Matching a Nanobody to the Surface of Ribosomal Protein mL53

The target's binding surface mixes greasy patches with charge. Helix residues R26, V27, L29, A30 and R31 run through its middle, with K23 at one end and D35 and L38 at the other. Beside them lie strand residues F46, V48 and L50, and loop residues M18, M33 and T34. A binder here has to cover the greasy parts while living with several positive charges and an acidic D35.

The target is mL53, a protein of the large subunit of the mitochondrial ribosome, here from Zoopagales. Every structure and every outcome below was computed, and no laboratory measurement of binding supports them.

Target sequence: MTSIVRHLTQVTATIPSMHRGNKSCRVFLARIMTDEALRSNPTCKFQVNLVDDIQQASQLHVVFRDGLKMDLATASMKPEEILEAVGKHARKLQDKADAMG

The binder is a nanobody, a single antibody domain that makes contact mainly through three loops, CDR1, CDR2 and CDR3. Residues are numbered sequentially along each chain as shown.

Starting nanobody: QVQLVESGGGLVQPGGSLRLSCVDSRSISDYVLANWYRQAPGKERELVAALEGRYPRVYADSVKGRFTISRDNAKNTVYLQMRDLKPEDTAVYYCNLLDPDTLEETPWGQGTQVTVSS

Folding the sequences together gives this model.
Amino acid sequence: MTSIVRHLTQVTATIPSMHRGNKSCRVFLARIMTDEALRSNPTCKFQVNLVDDIQQASQLHVVFRDGLKMDLATASMKPEEILEAVGKHARKLQDKADAMG
Amino acid sequence: QVQLVESGGGLVQPGGSLRLSCVDSRSISDYVLANWYRQAPGKERELVAALEGRYPRVYADSVKGRFTISRDNAKNTVYLQMRDLKPEDTAVYYCNLLDPDTLEETPWGQGTQVTVSS
């Protein structure tokens, strides 16, 4: 999924320090933040906030290059579902880029 | 089975440094997420540092700038370098690994005690 980062300007994850509900968001980040992805878009801002609020659910905030903002309640999502939600718009932007080329 | 052994804890004065180690008898893959947790008496175990793949290092706000997580796959070891230690860092520290494919974490080991007091 290295191509996803090409289409992003910001990724902000807020996750609980408790064991519950933080795994999918962390796995999503690990899968997209490869050496190739980071080199392809070094201006994308990644931020991970680890909070100890027991009521805080895992949240992911993504901003795409076209200005679209996406907020995901990741505590109830599998990593594959997060990848699909973000990847759907990333593929749309990639298709536009390919058509212009 | 994966067996993780934590070490490197001890008694230190405020401002001191410790380097915790977590050794896996099997190879540690770049694809496995490494975690350090701590548990103070009467509190729940909390994630304090994690290494997500190779690059994002995640830290609790209370330890940012003072703790550094790293790994050395040649030695099958994950480290937690702790600097500028404070009394509130007193806890038993545990490491484990998260498999990104199964979402399973390795079982808790015995942990290593860190005590910060004057």

In the starting model, CDR1 residue L33 lay against target R26, V27 and A30. In CDR2, E52 formed a salt bridge with target R26, Y55 hydrogen-bonded to target D35, and P56 and V58 covered target M33, V48 and L50. In CDR3, L98 sat on target K23, D101 paired with target R31, and L103 reached target V27 and P79. Each step below altered the current lead, meaning the best design up to that point.

The first step made the mutation P56->L in CDR2. Predicted binding was about the same, so the starting design remained the current lead. The binder's proline had rested on target M33; leucine kept that contact and added target L29. Both side chains are greasy and suit this patch, and the extra contact brought no clear predicted gain in this setting.

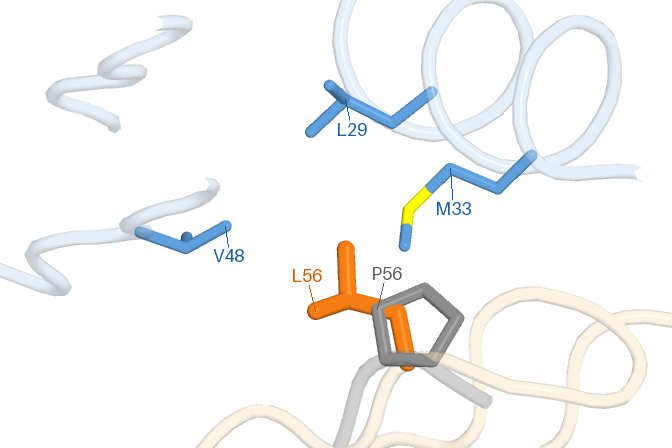
Binder mutation P56->L beside target residues L29, M33 and V48, with the old side chain in gray, the new one in orange and the target in blue. In every panel, a dashed line is a polar contact in that particular model; the text follows the consensus of the predictions, so the two can differ.

Next came D101->E in CDR3, which keeps the negative charge but lengthens the side chain. Predicted binding was essentially unchanged, and the lead was kept. The aspartate's salt bridge with target R31 gave way to a marginal contact. Since losing it cost nothing visible, that salt bridge probably contributed little to the prediction.

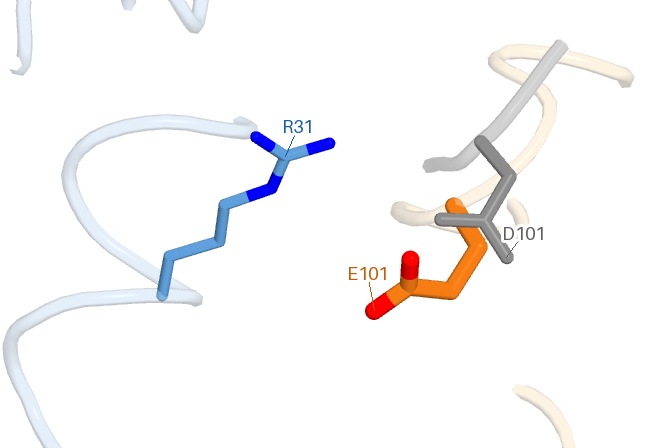
Binder mutation D101->E beside target residue R31.

The third step combined E52->I in CDR2 with D101->L + L103->A in CDR3. Predicted binding was stronger, and this triple mutant became the current lead. At position 52, a salt bridge with target R26 was exchanged for greasy contact with target R26, L29 and A30. L101 held target R31 through a backbone hydrogen bond, while A103 kept the backbone hydrogen bond to target K23 but gave up its predecessor's contacts with target V27 and P79. Elsewhere, binder R54 now met target D35. Isoleucine's greasy side chain plausibly suits target L29 and A30 better than a charged one, but the three mutations came together and the gain cannot be assigned to any one of them.

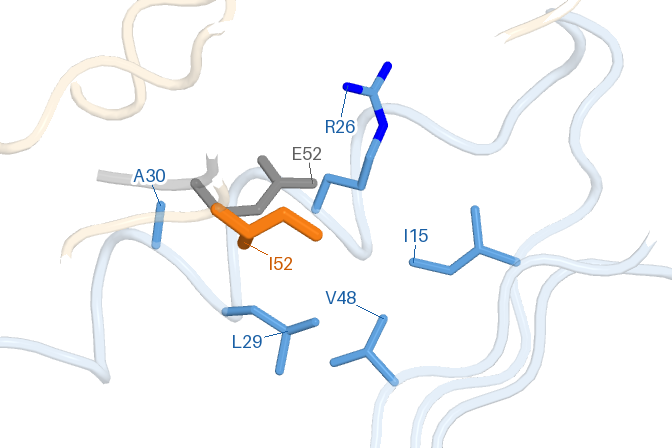
Binder mutation E52->I beside target residues I15, R26, L29, A30 and V48.

The fourth step changed L33->V in CDR1, R54->P in CDR2 and L101->I in CDR3. Predicted binding stayed level, and the triple mutant from the previous step remained the lead. V33 touched target R26 and A30 only lightly, where leucine had lain firmly against them. P54 lost the salt bridge that R54 had made with target D35, and I101 kept the backbone hydrogen bond to target R31. Binder E105 gained a salt bridge with target R26, which may have offset some of the losses, though the combination hides what each mutation did.

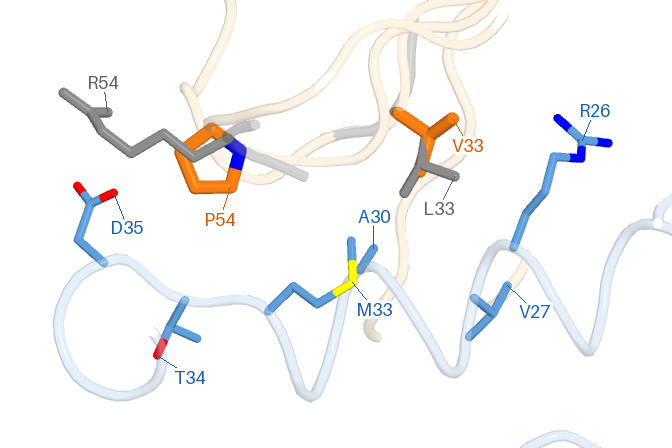
Binder mutations R54->P and L33->V beside target residues R26, V27, A30, M33, T34 and D35.

Y31->N, in CDR1, replaced a large aromatic side chain with a small polar one. Predicted binding was about equal, so the lead did not change. The tyrosine had no steady contact with the target, and the asparagine only grazed target A30. A position that contributes so little contact would be expected to tolerate such a swap.

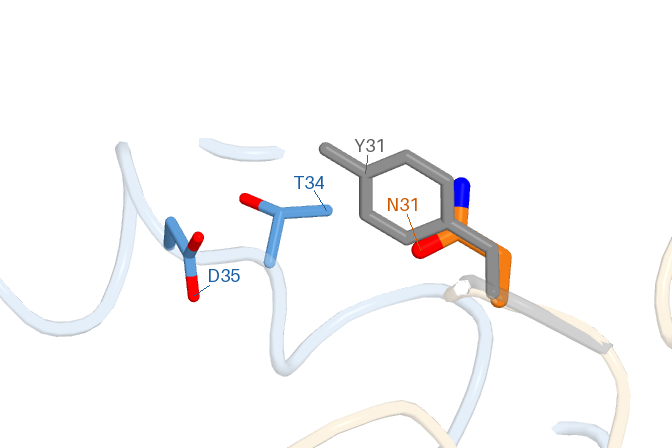
Binder mutation Y31->N beside target residues T34 and D35.

A103->G, in CDR3, then removed a single methyl group. Predicted binding was weaker, and alanine was retained. The backbone hydrogen bond from A103 to target K23 disappeared, leaving a slight contact with target V27, and binder I52 also lost its contact with target R26. A new salt bridge between binder E105 and target K23 did not make up the difference. Glycine makes a backbone more flexible, which may have made the hydrogen bond harder to hold.

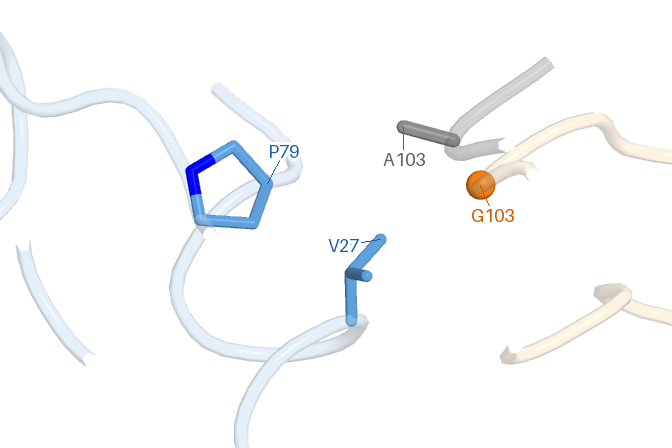
Binder mutation A103->G beside target residues V27 and P79.

P100->V, also in CDR3, exchanged a rigid residue for a flexible one of similar greasiness. Predicted binding was weaker, so P100 stayed in the lead. Yet valine kept the contact with target A30 and the backbone hydrogen bond to target R31, and even added side-chain contact with R31. The contacts do not explain the loss. Proline's stiffness may help the loop hold its shape, but that is only a guess.

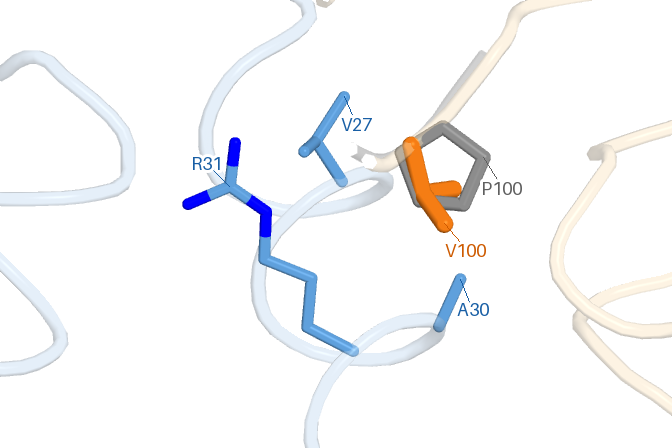
Binder mutation P100->V beside target residues V27, A30 and R31.

L98->R put a long, positively charged side chain into CDR3. Predicted binding was far weaker, and the lead was left alone. The leucine had covered target K23 and V27; with arginine, the model no longer settled on a trustworthy way for the two proteins to meet. Placing a positive charge beside target K23, with R26 close by, probably caused repulsion.

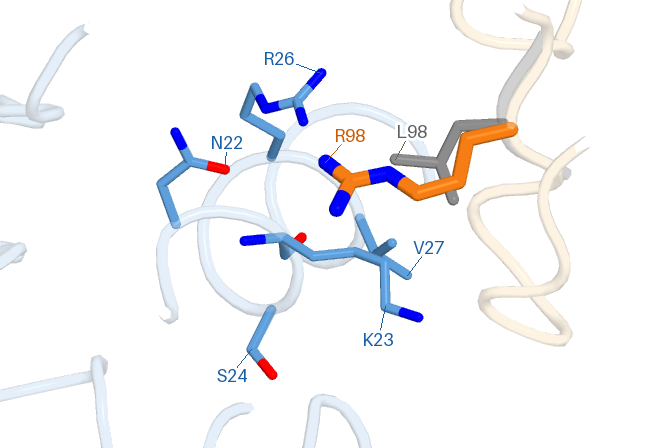
Binder mutation L98->R, laid onto the earlier design's pose, beside target residues N22, K23, S24, R26 and V27.

I52->L, in CDR2, swapped one greasy side chain for another of the same size. Predicted binding was weaker, and I52 was kept. Isoleucine had touched target R26, L29 and A30, whereas leucine held on to R26, lost L29 and A30, and picked up target V48. With size and greasiness matched, the difference probably comes from the shape of the side chain.

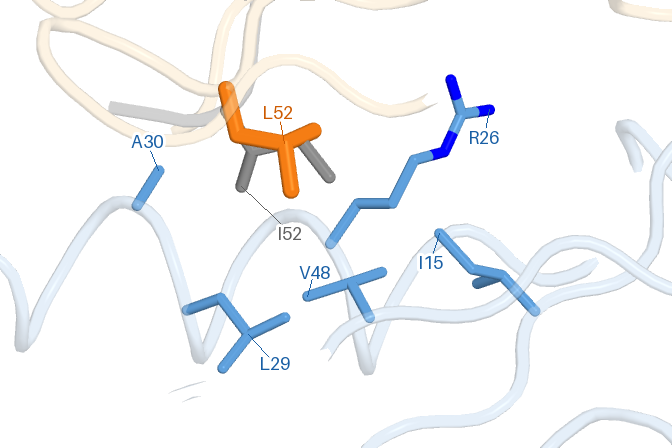
Binder mutation I52->L beside target residues I15, R26, L29, A30 and V48.

P56->L was then made again in CDR2, this time on the lead carrying I52, L101 and A103. Predicted binding was stronger, and L56 joined the lead. Proline had rested on target M33 alone; leucine kept M33 and reached target F46 as well. The larger greasy side chain probably covers more of this greasy patch. The same mutation had made no clear difference in the starting design, so its value seems to depend on its surroundings.

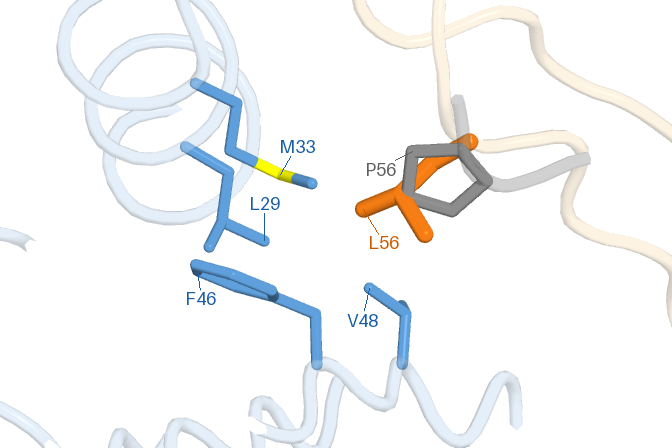
Binder mutation P56->L in the later lead, beside target residues L29, M33, F46 and V48.

L56->R tested a charged side chain at that same CDR2 position. Predicted binding was weaker, so L56 stayed. Arginine still lay against target M33 but exchanged target F46 for V48. Its charge probably fits poorly among such greasy neighbours, even though its long chain can still reach them.

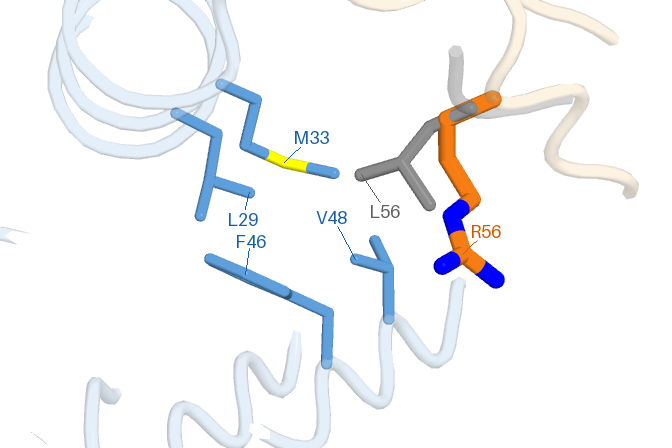
Binder mutation L56->R beside target residues L29, M33, F46 and V48.

Y55->R, one position earlier in CDR2, traded an aromatic ring for a positive charge. Predicted binding was much the same, and the lead kept its tyrosine. Y55 had hydrogen-bonded to target D35 and lain against D35 and L38; R55 retained only L38. An arginine might have been expected to pair with the acidic D35, but no such salt bridge appeared in the model. The contacts do not show why losing D35 carried no visible cost.

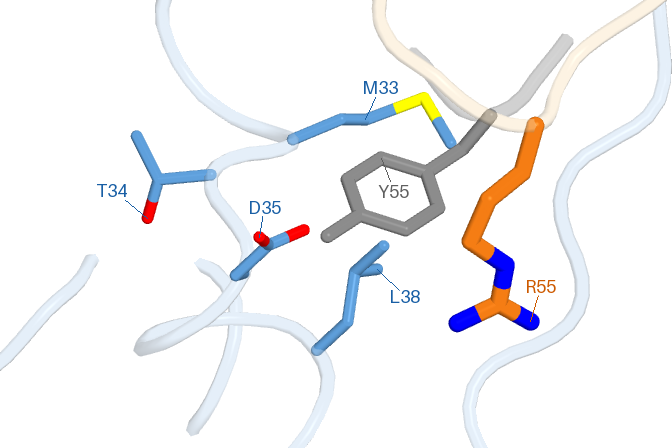
Binder mutation Y55->R beside target residues M33, T34, D35 and L38.

I52->R brought a positive charge to the centre of CDR2. Predicted binding was far weaker, and I52 held its place. Isoleucine's contacts with target R26, L29 and A30 had no dependable replacement, because the model gave no reliable placement of the binder on the target. Repulsion from target R26 is a likely reason.

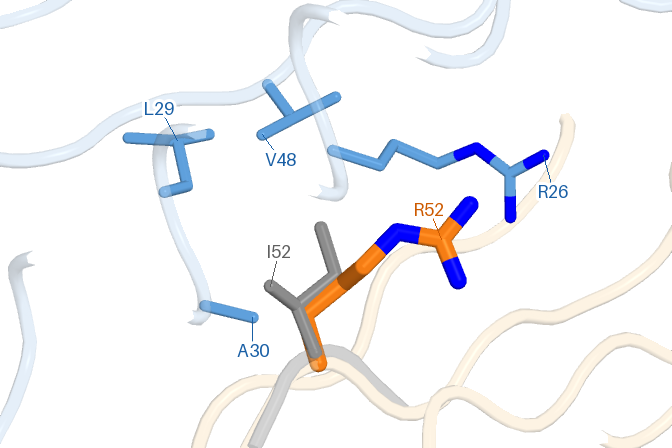
Binder mutation I52->R, laid onto the earlier design's pose, beside target residues R26, L29, A30 and V48.

Y31->W, in CDR1, enlarged the aromatic side chain. Predicted binding was about as before, so the lead was unchanged. Tyrosine had only brushed target A30, while tryptophan lay against target T34 and D35. The added contact brought no clear predicted benefit, perhaps because a mostly greasy ring gains little beside polar residues.

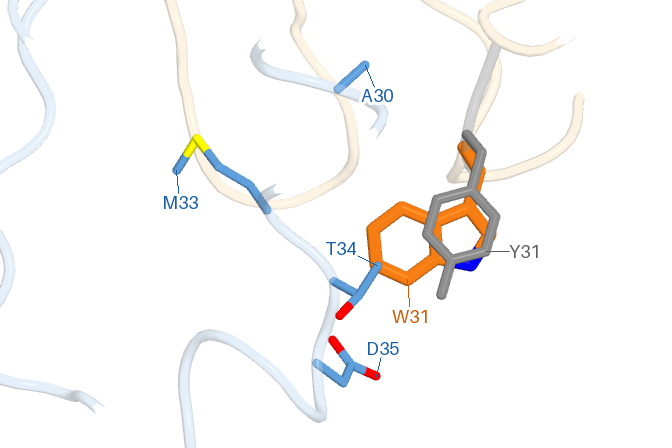
Binder mutation Y31->W beside target residues A30, M33, T34 and D35.

The next step made three changes to phenylalanine: Y55->F + L56->F in CDR2 and L98->F in CDR3. Predicted binding was weaker, and none of the three was adopted. F55 lost all steady contact with the target, including the hydrogen bond to target D35, which phenylalanine cannot make because it lacks tyrosine's hydroxyl. F56 kept target M33 and F46 and added V48, while F98 kept target V27 but lost K23. Contacts shifted elsewhere too, and binder L101 lost its backbone hydrogen bond to target R31. The loss belongs to the combination, and no single phenylalanine can be blamed.

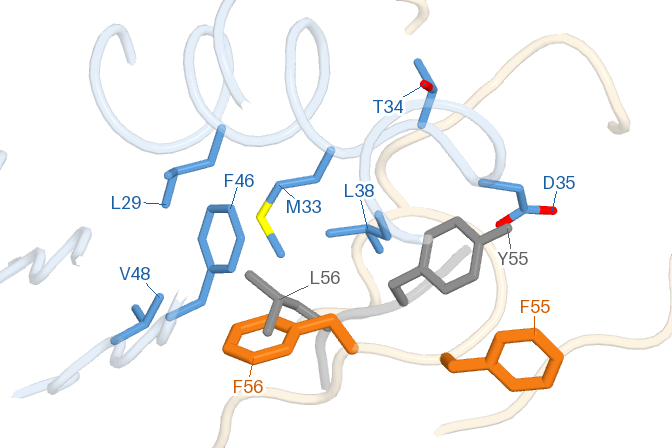
Binder mutations L56->F and Y55->F beside target residues L29, M33, T34, D35, L38, F46 and V48.

L33->I, in CDR1, kept the size and greasiness of the side chain and changed only its branching. Predicted binding was stronger, and I33 entered the lead. Leucine had touched target R26 and A30; isoleucine kept both and added target V27, while binder L98 also came to rest on target R26. The new shape probably fits this part of the helix more closely.

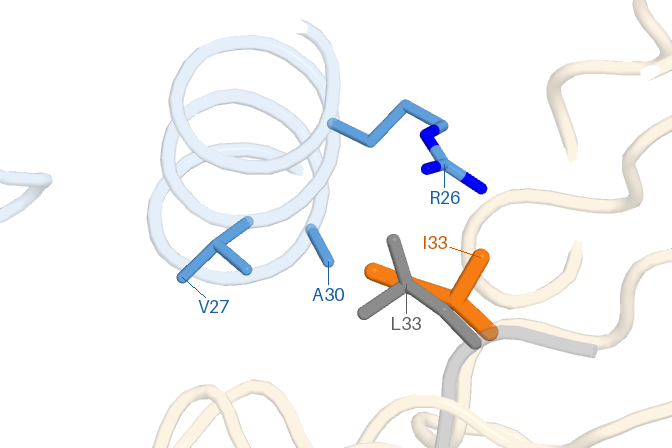
Binder mutation L33->I beside target residues R26, V27 and A30.

That last lead is the best design overall. It differs from the start by L33->I, E52->I, P56->L, D101->L and L103->A, and its predicted binding is far stronger than the starting design's.

Final nanobody: QVQLVESGGGLVQPGGSLRLSCVDSRSISDYVIANWYRQAPGKERELVAALIGRYLRVYADSVKGRFTISRDNAKNTVYLQMRDLKPEDTAVYYCNLLDPLTAEETPWGQGTQVTVSS

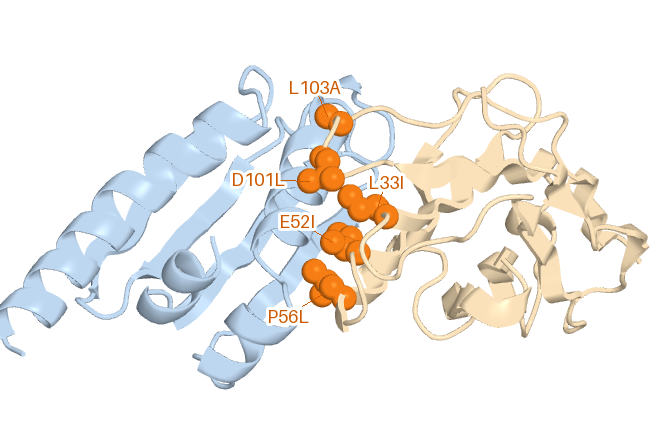
The whole final complex, with the target in pale blue, the binder in pale orange, and the side chains that differ from the start as orange spheres.

Taken together, the predictions favor a greasy core set against the target's helix. Binder positions 33 and 52 carry much of it, facing target R26, V27, L29 and A30. Isoleucine was favored at both: over leucine in direct swaps, and at 52 over arginine by a wide margin. Its advantage over the original E52 is less certain, because that change arrived with two others. Position 56 wants a greasy side chain that reaches target M33 and F46; leucine was favored over proline in the later lead and over arginine, while phenylalanine was tried only in company.

In CDR3, the predictions favor leucine at 98, P100 left in place, and alanine rather than glycine at 103, where the backbone can hold target K23. Position 101 looks forgiving: its original salt bridge to target R31 seemed dispensable, and leucine works there within the best design. Positions 31 and 55 tolerated the single changes tried, so they look less promising as places to seek large gains.

The clearest thing to avoid is a positive charge at 52 or 98, near target R26 and K23. Arginine at 56 was also unfavorable, though less severely. More contact is not a reliable guide by itself: V100 and W31 both gained contacts without any predicted improvement.